# Side-chain changes in a minibinder against ribosome-binding factor A

The starting design was a 78-residue, three-helix minibinder modelled against ribosome-binding factor A from Clostridiaceae.

Target sequence: MARYRSEKINEEMKKQISDVIRNRVRDPRLAPMISVTSVDVTKDLKYAKVYVSIFGSDTEKDESLKILKNSSGFIRREVASKINLRSTPELLFNLDTSIEYGMHIDRLIHSIKENEDNGDESDTEEN

Starting binder sequence: SRAKRRYRRKLERLLRRARRKKIKHVLRLLLRFVDIDFGEAEAAKGQGERKRRRVRRAMRKFRRDLDRYIRALRALIQ

Modelled complex:
């Protein structure tokens, strides 16, 4: 029961935050493809950890994350007006760390190629 | 979408063939990006024209990058 309610809050927050970012954050420097991949509301309901995936260069990702952080109060107010919650958590934006290595795909592929040239100790997956 | 399904099939085929754990890791990450980025492109269809144009441009770049990555990974799996 508590786990189900927590997951329900996280999913509703994810939906509403996504809609606000897509429809209401109008900064032209914001990357056009930003996805909210997960929301984790703390047990005390004071904070919502918001994880995002941003398509773009490292510079575009950093700038977009800064814009989201600077807009967090606006986004919180917009979400509060749409969700029937007595207390709306403060929003803490972060890049989705589970994807962070994938944001460097070019670097990962080049690393694999370089290790092939130099011979390394751990490139091959065990059978 | 049909393009999404094509990319997923290509990546899944490569993932089955790959033996090196770093290559498998990259392939799994690309599968996640395919799901995420095609999903956001679908959501953008309800947006204004300027936003849709920006998303289409970003998706063209994503697909070009994806094609390039698939070629490179296929060569490394050989």

All structures and binding changes described here were predicted by computation, not observed in experiments.

The binder met the target mainly through helices 2 and 3. Helix 2 ran from target I112, past I105 and I99, to M33 and R22. Helix 3 lay against target P32, M33 and F55 and continued to the target helix bearing D106, I109 and K113. The binder's first loop reached the acidic target residues E116, D123 and E125.

## The first loop and the surface around target P32 and F55

The first design combined R20M and K21A. Binder R20 had formed salt bridges with target E116 and D123, and K21 had rested against E125. With both mutations, binding was predicted to be far poorer than for the starting design. The variant could not be placed reliably on the target, but removing positive charge beside an acidic stretch was a plausible cause.

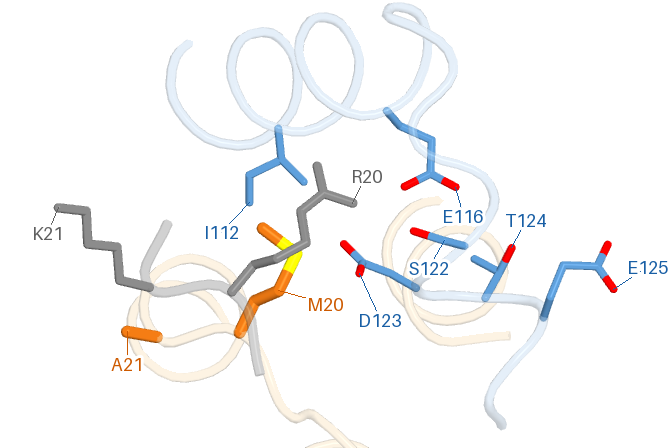
R20M and K21A near target E116, D123 and E125, with old side chains in gray, new ones in orange and target residues in blue. Here and below, any dashes link polar atoms that lie close in one sampled model; the description keeps to bonds found in a majority of the models.

R54Y and M59I changed helix 3, where R54 had hydrogen-bonded to the backbone of target P28 and L30 and touched P32, and M59 had contacted M33. The computed effect was strongly unfavorable, and no dependable complex emerged. Tyrosine may have been unable to replace arginine as a donor to several backbone carbonyls, although M59I could also have contributed.

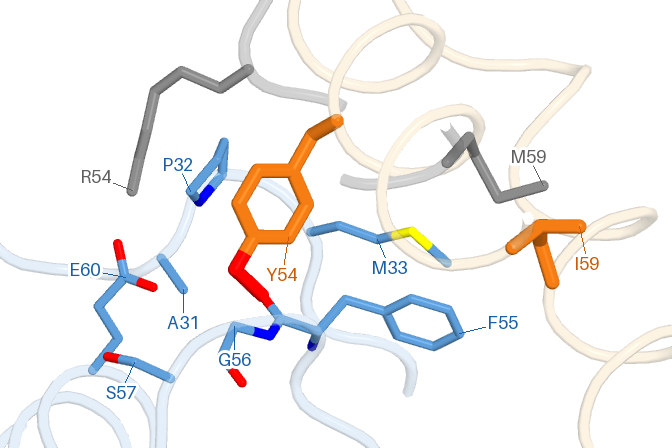
R54Y and M59I beside target P32, M33 and F55.

H25F altered a helix 2 residue without a stable target partner, while K61W replaced a helix 3 lysine lying against target F55. Compared with the starting design, the pair showed a large loss of predicted affinity. Its position on the target was uncertain, so crowding by the larger rings remained a conjecture.

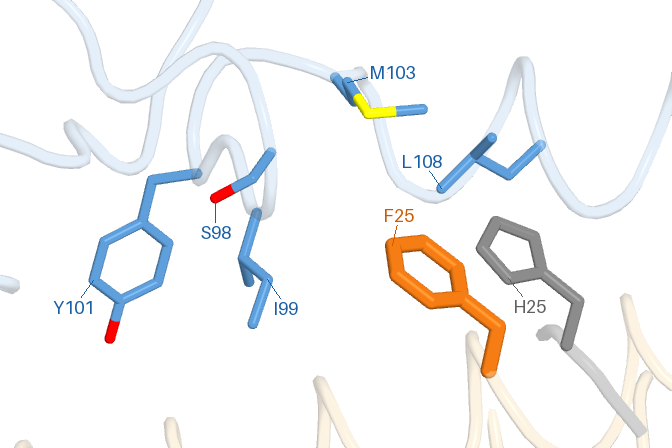
H25F with target I99, Y101, M103 and L108.

## Along the target's helices and strands

The next design paired K4E, at a helix 1 position lacking any lasting target contact, with Y69W in helix 3. Y69 had lain against target I105, D106 and I109 and hydrogen-bonded to D106. This binder was expected to bind less avidly than the starting design. No trustworthy arrangement was found, leaving the loss without a structural explanation.

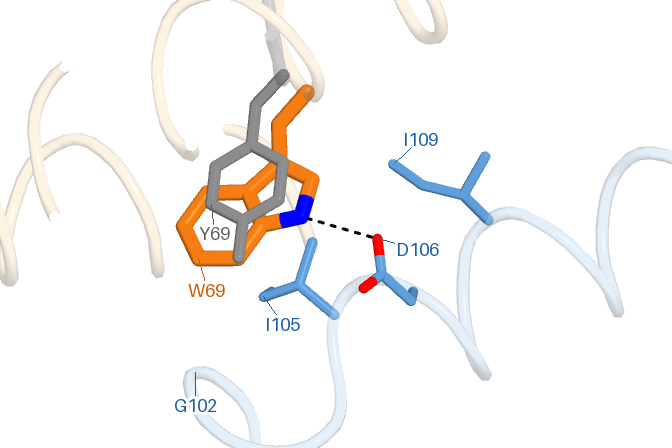
Y69W beside target I105, D106 and I109.

E40Y and R68H each replaced a salt-bridging residue. Binder E40 had paired with target R22, touched M33 and I34 and hydrogen-bonded to S35, while binder R68 had paired with D106. With these mutations, modelled binding was much poorer. The new contacts could not be established, but neither tyrosine nor a mostly neutral histidine would be likely to preserve those charge pairs.

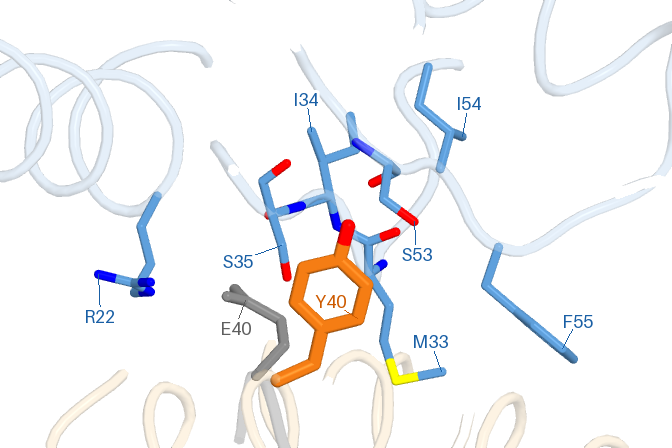
E40Y, with the variant laid onto the earlier design's pose, near target R22, M33, I34 and S35.

V26L enlarged a helix 2 side chain touching target I105 and L108, and F62V shrank a helix 3 side chain touching F55. The prediction was unfavorable, with no well-defined binding mode. Either crowding at position 26 or the loss of aromatic contact at position 62 could have been responsible.

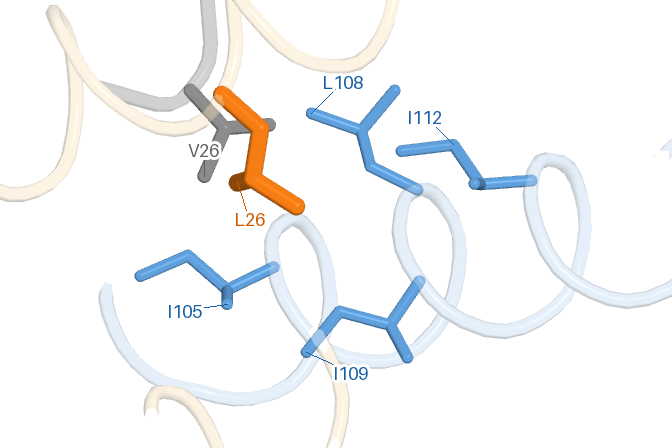
V26L facing target I105, L108, I109 and I112.

A43V and Q47K lay in helix 2 and the following loop, where A43 had contacted target R22 and Q47 had hydrogen-bonded to N23. Relative to the starting design, computed affinity fell sharply. The complex was too uncertain to interpret, though a lysine near target R22 might have been repelled, and valine might have fitted poorly.

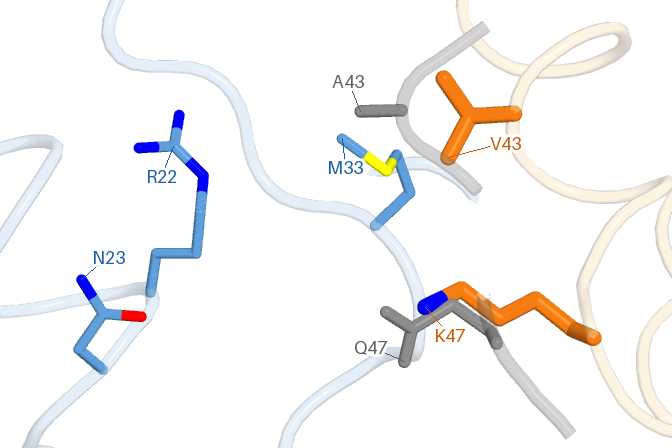
A43V and Q47K near target R22, N23 and M33.

Y69W was then made alone, replacing the tyrosine that met target I105, D106 and I109. The binder was predicted to hold the target less tightly than the starting design, and its placement was unresolved. K4E was therefore not needed for a loss, and the larger ring apparently did not suit the interface as it then stood.

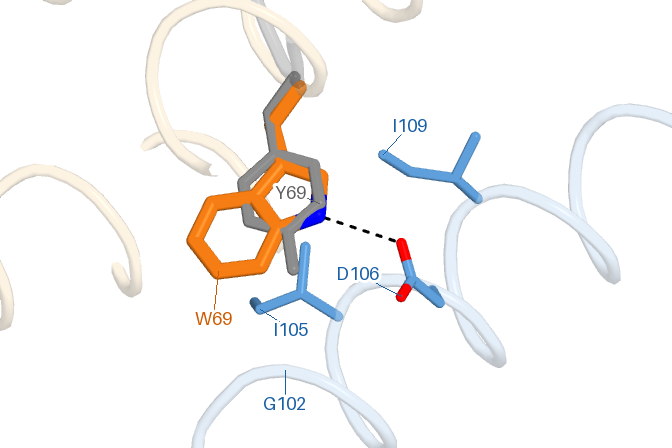
Y69W with target G102, I105, D106 and I109.

## Helix 2 and the neighbouring contacts

R32L replaced a helix 2 arginine that had leaned on target I99. With leucine there, binding was expected to be poorer. No reliable geometry was available to explain this, but a hydrophobic neighbour was evidently not enough to make leucine the better choice.

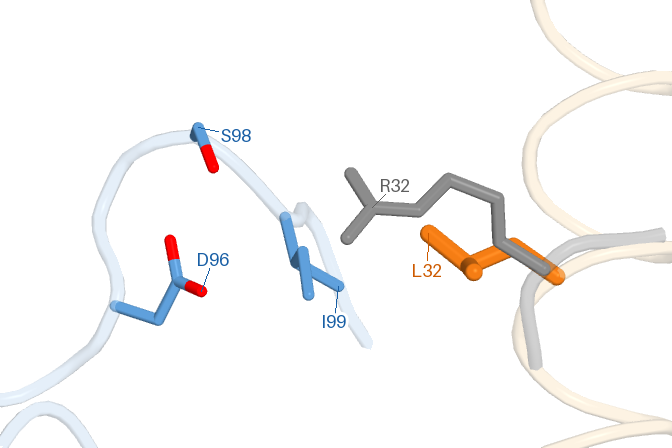
R32L near target D96, S98 and I99.

Q47M removed the loop amide that had bonded to target N23, and L76F enlarged a helix 3 residue touching I112 and K113. The modelled effect was strongly unfavorable, and the starting design remained the best so far. Without a credible complex, the lost hydrogen bond could not be distinguished from a poor fit of the ring as the cause.

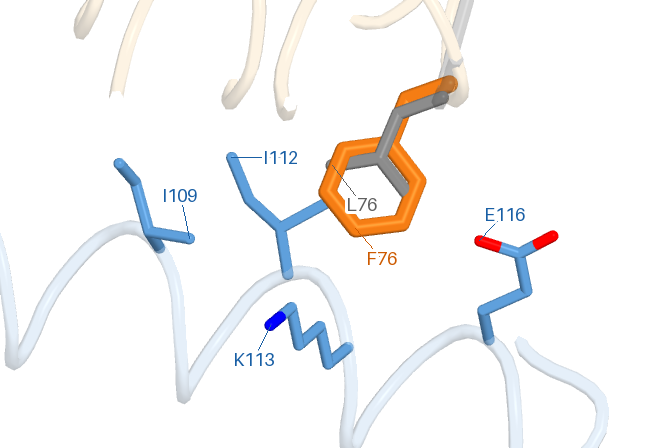
L76F beside target I109, I112 and K113.

D37Y changed a helix 2 aspartate whose only steady partner had been target M33. Compared with the starting design, it showed a gain in predicted affinity and was carried forward. The tyrosine contacted target M33, F55 and Y101 and hydrogen-bonded to S53 and the backbone of F55. Binder F33 also gained contact with target E100 and Y101, although the salt bridge from binder K24 to E125 was among the contacts lost. An aromatic ring probably suited this largely nonpolar patch better than a short carboxylate, which is costly to shield from water.

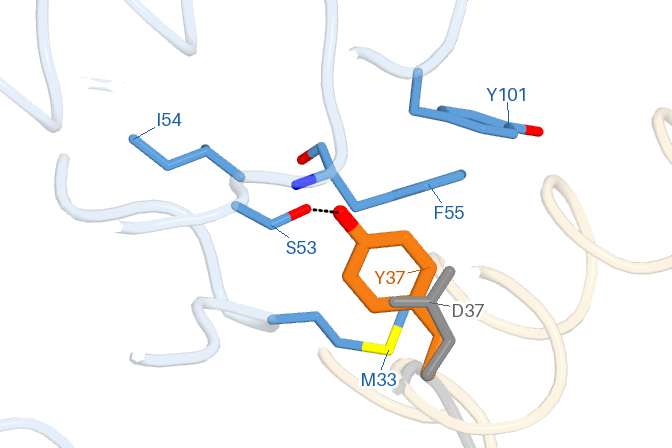
D37Y among target M33, S53, F55 and Y101.

F33M and D65S were added to that design. Binder F33 had touched target I99, E100, Y101 and I105, and D65 in helix 3 had hydrogen-bonded to Y101. The variant was expected to bind about as avidly as the best design so far and was not kept. The methionine retained Y101 and I105, the serine preserved the hydrogen bond, and binder I36 picked up I99, which may have offset the contacts lost.

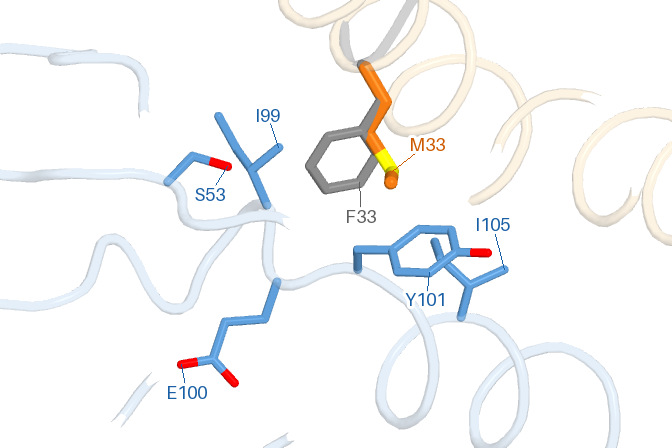
Binder F33M near target I99, E100, Y101 and I105.

Y37N replaced the ring lying among target M33, F55 and Y101, while A72W enlarged a helix 3 alanine that had only grazed I109 and K113. With both, predicted binding was far poorer. N37 kept only M33, and W72 reached target I109 and H110. Losing the ring was a likely cause, given the D37Y result, but a penalty from tryptophan could not be excluded.

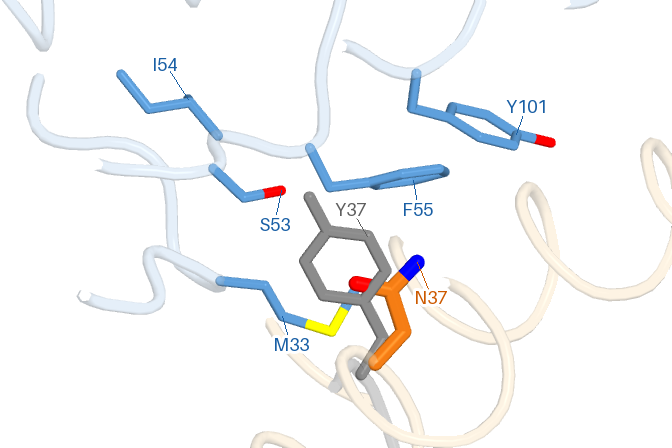
Y37N with target M33, S53, F55 and Y101.

R20L changed a loop arginine by then only loosely associated with the target's acidic end, and Y69D replaced the ring contacting target Y101, I105, D106 and I109. The computed effect was unfavorable. L20 found no stable partner, and nearby binder R19 and K24 lost target E125. D69 hydrogen-bonded to Y101 and still touched I109, but gave up I105 and sat close to the negative D106. Repulsion and a loosened loop may both have contributed.

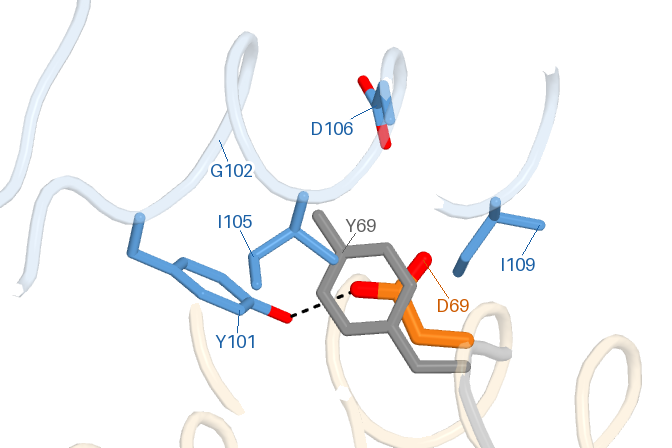
Y69D beside target Y101, I105, D106 and I109.

K22R exchanged one positive residue for another early in helix 2, where the lysine had touched target I112. Against the best design so far, predicted affinity was essentially unchanged, and the mutation was not retained. The arginine kept I112 and hydrogen-bonded to target S111, while binder R19 lost its backbone bond to E125, possibly an even trade.

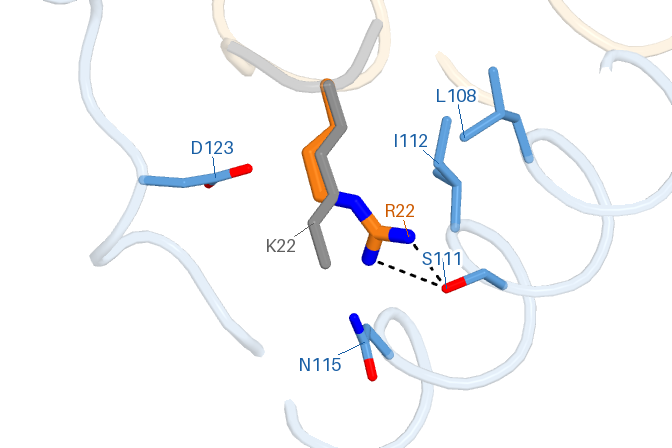
Binder K22R near target L108, S111 and I112.

F33L and Y69W altered two binder rings that had both touched target Y101 and I105, with F33 also reaching I99 and E100, and Y69 reaching D106 and I109. This binder was predicted to bind far more avidly than the best design so far, and both mutations joined D37Y. L33 contacted I99 and Y101, and W69 kept the tyrosine's partners, including the hydrogen bond to D106. Binder Y37 engaged target S53 more closely, and binder I36 reached S35. Because Y69W had been unfavorable in the starting design, its effect may have depended on Y37 or the smaller L33. Neither new mutation could be credited alone.

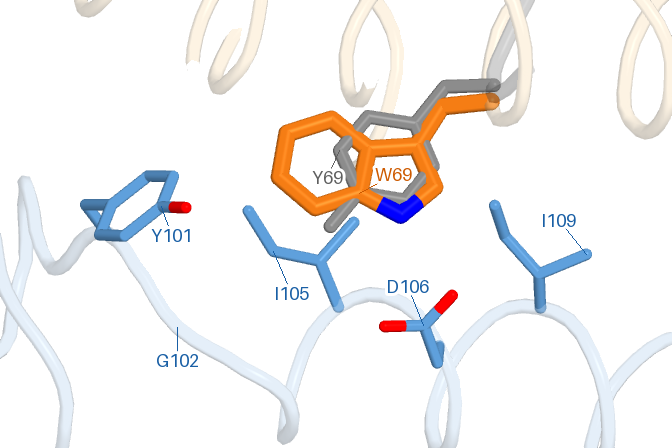
Y69W among target Y101, I105, D106 and I109.

Y37F removed the hydroxyl from a residue that hydrogen-bonded to target S53, I54 and F55, and Q47L replaced the glutamine that touched target R22 and bonded to N23. With the pair, modelled binding was better, and both were carried forward. F37 lay against target M33, S53, I54 and F55, and L47 against R22 and N23. The hydrogen bonds may have contributed little beyond repaying the cost of removing water from polar groups, although the two mutations were not tested separately.

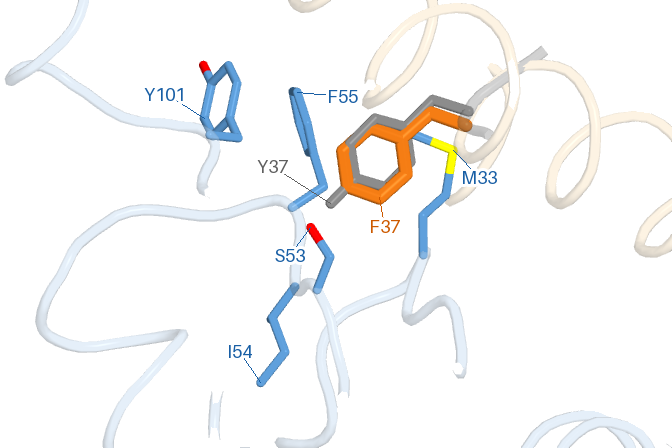
Y37F beside target M33, S53, I54 and F55.

## Helix 3 opposite target F55

A58E placed a longer, negative side chain where alanine had rested on target F55. The predicted effect was strongly unfavorable. E58 contacted target P32 and M33 instead, while binder F37 lost S53 and I54, and binder E40 lost I34. The glutamate appeared to disturb the seating of helix 2 on the target's strands.

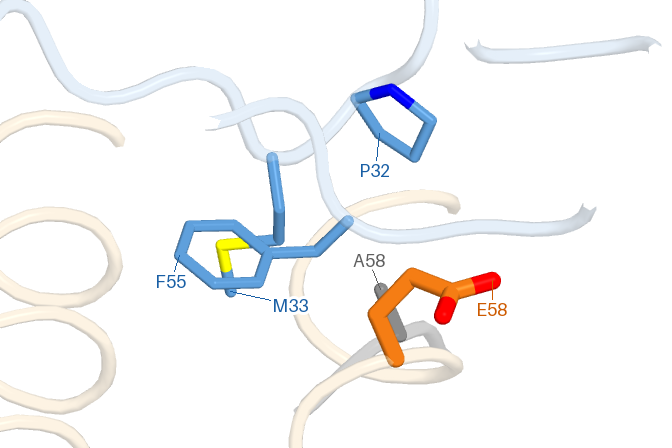
A58E near target P32, M33 and F55.

A58R put a positive side chain in place of the same alanine against target F55. Compared with the best design so far, it showed a large loss of computed affinity. R58 touched target P32, bonded to the F55 backbone and formed a salt bridge with E60, yet binder F37 again lost S53 and I54, and binder I36 lost S35. Similar losses with opposite charges suggested that size mattered more than the sign of the charge.

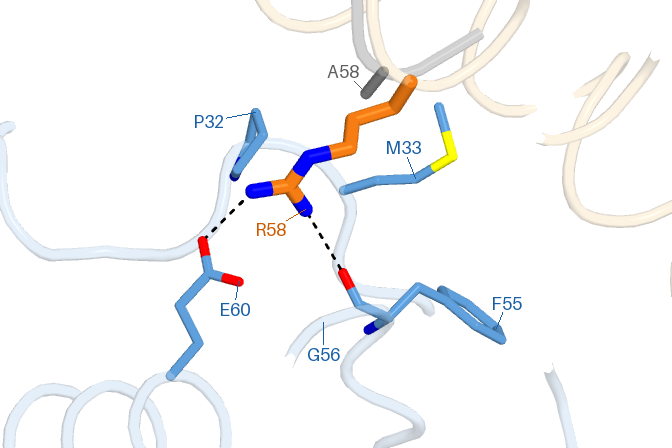
A58R with target P32, M33, F55 and E60.

## What the target wants from a binder

The best design overall carried F33L, D37F, Q47L and Y69W. It had a confidently modelled interface and was predicted to bind far better than the starting design.

Final binder sequence: SRAKRRYRRKLERLLRRARRKKIKHVLRLLLRLVDIFFGEAEAAKGLGERKRRRVRRAMRKFRRDLDRWIRALRALIQ

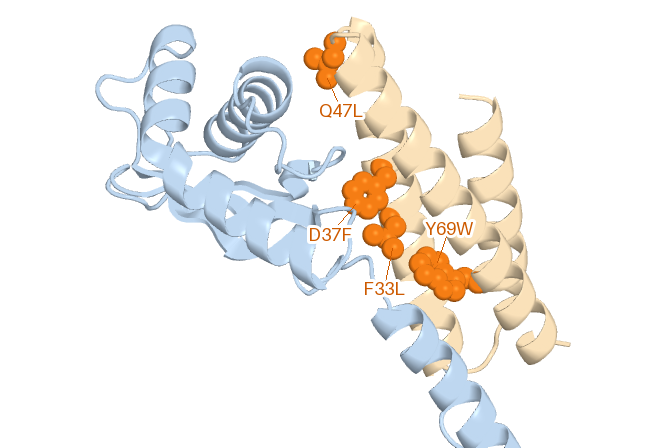
The whole final complex, with the target in pale blue, the binder in pale orange and side chains that differ from the start as orange spheres.

The predictions favored an aromatic residue at binder position 37, against target M33, F55 and the S53–I54 strand. Tyrosine there gave the only gain traced to a single mutation, and phenylalanine did better still when paired with leucine at 47. With a ring at 37, they also favored leucine at 33 together with tryptophan at 69, covering target I99, Y101, I105 and I109. At position 58, alanine was much preferred to either long, charged replacement.

Around this core, the predictions favored retaining binder R20, E40 and R68 opposite target E116, R22 and D106, respectively, binder R54 against the target backbone, and binder K61 and F62 against F55, although that evidence came from paired mutations. They disfavored leucine at 32 and designs with a short polar residue at 37 or an acid at 69 beside target D106. New hydrogen bonds or salt bridges brought no assured gain in predicted binding, least of all when the ring at 37 lost contact with the target strand.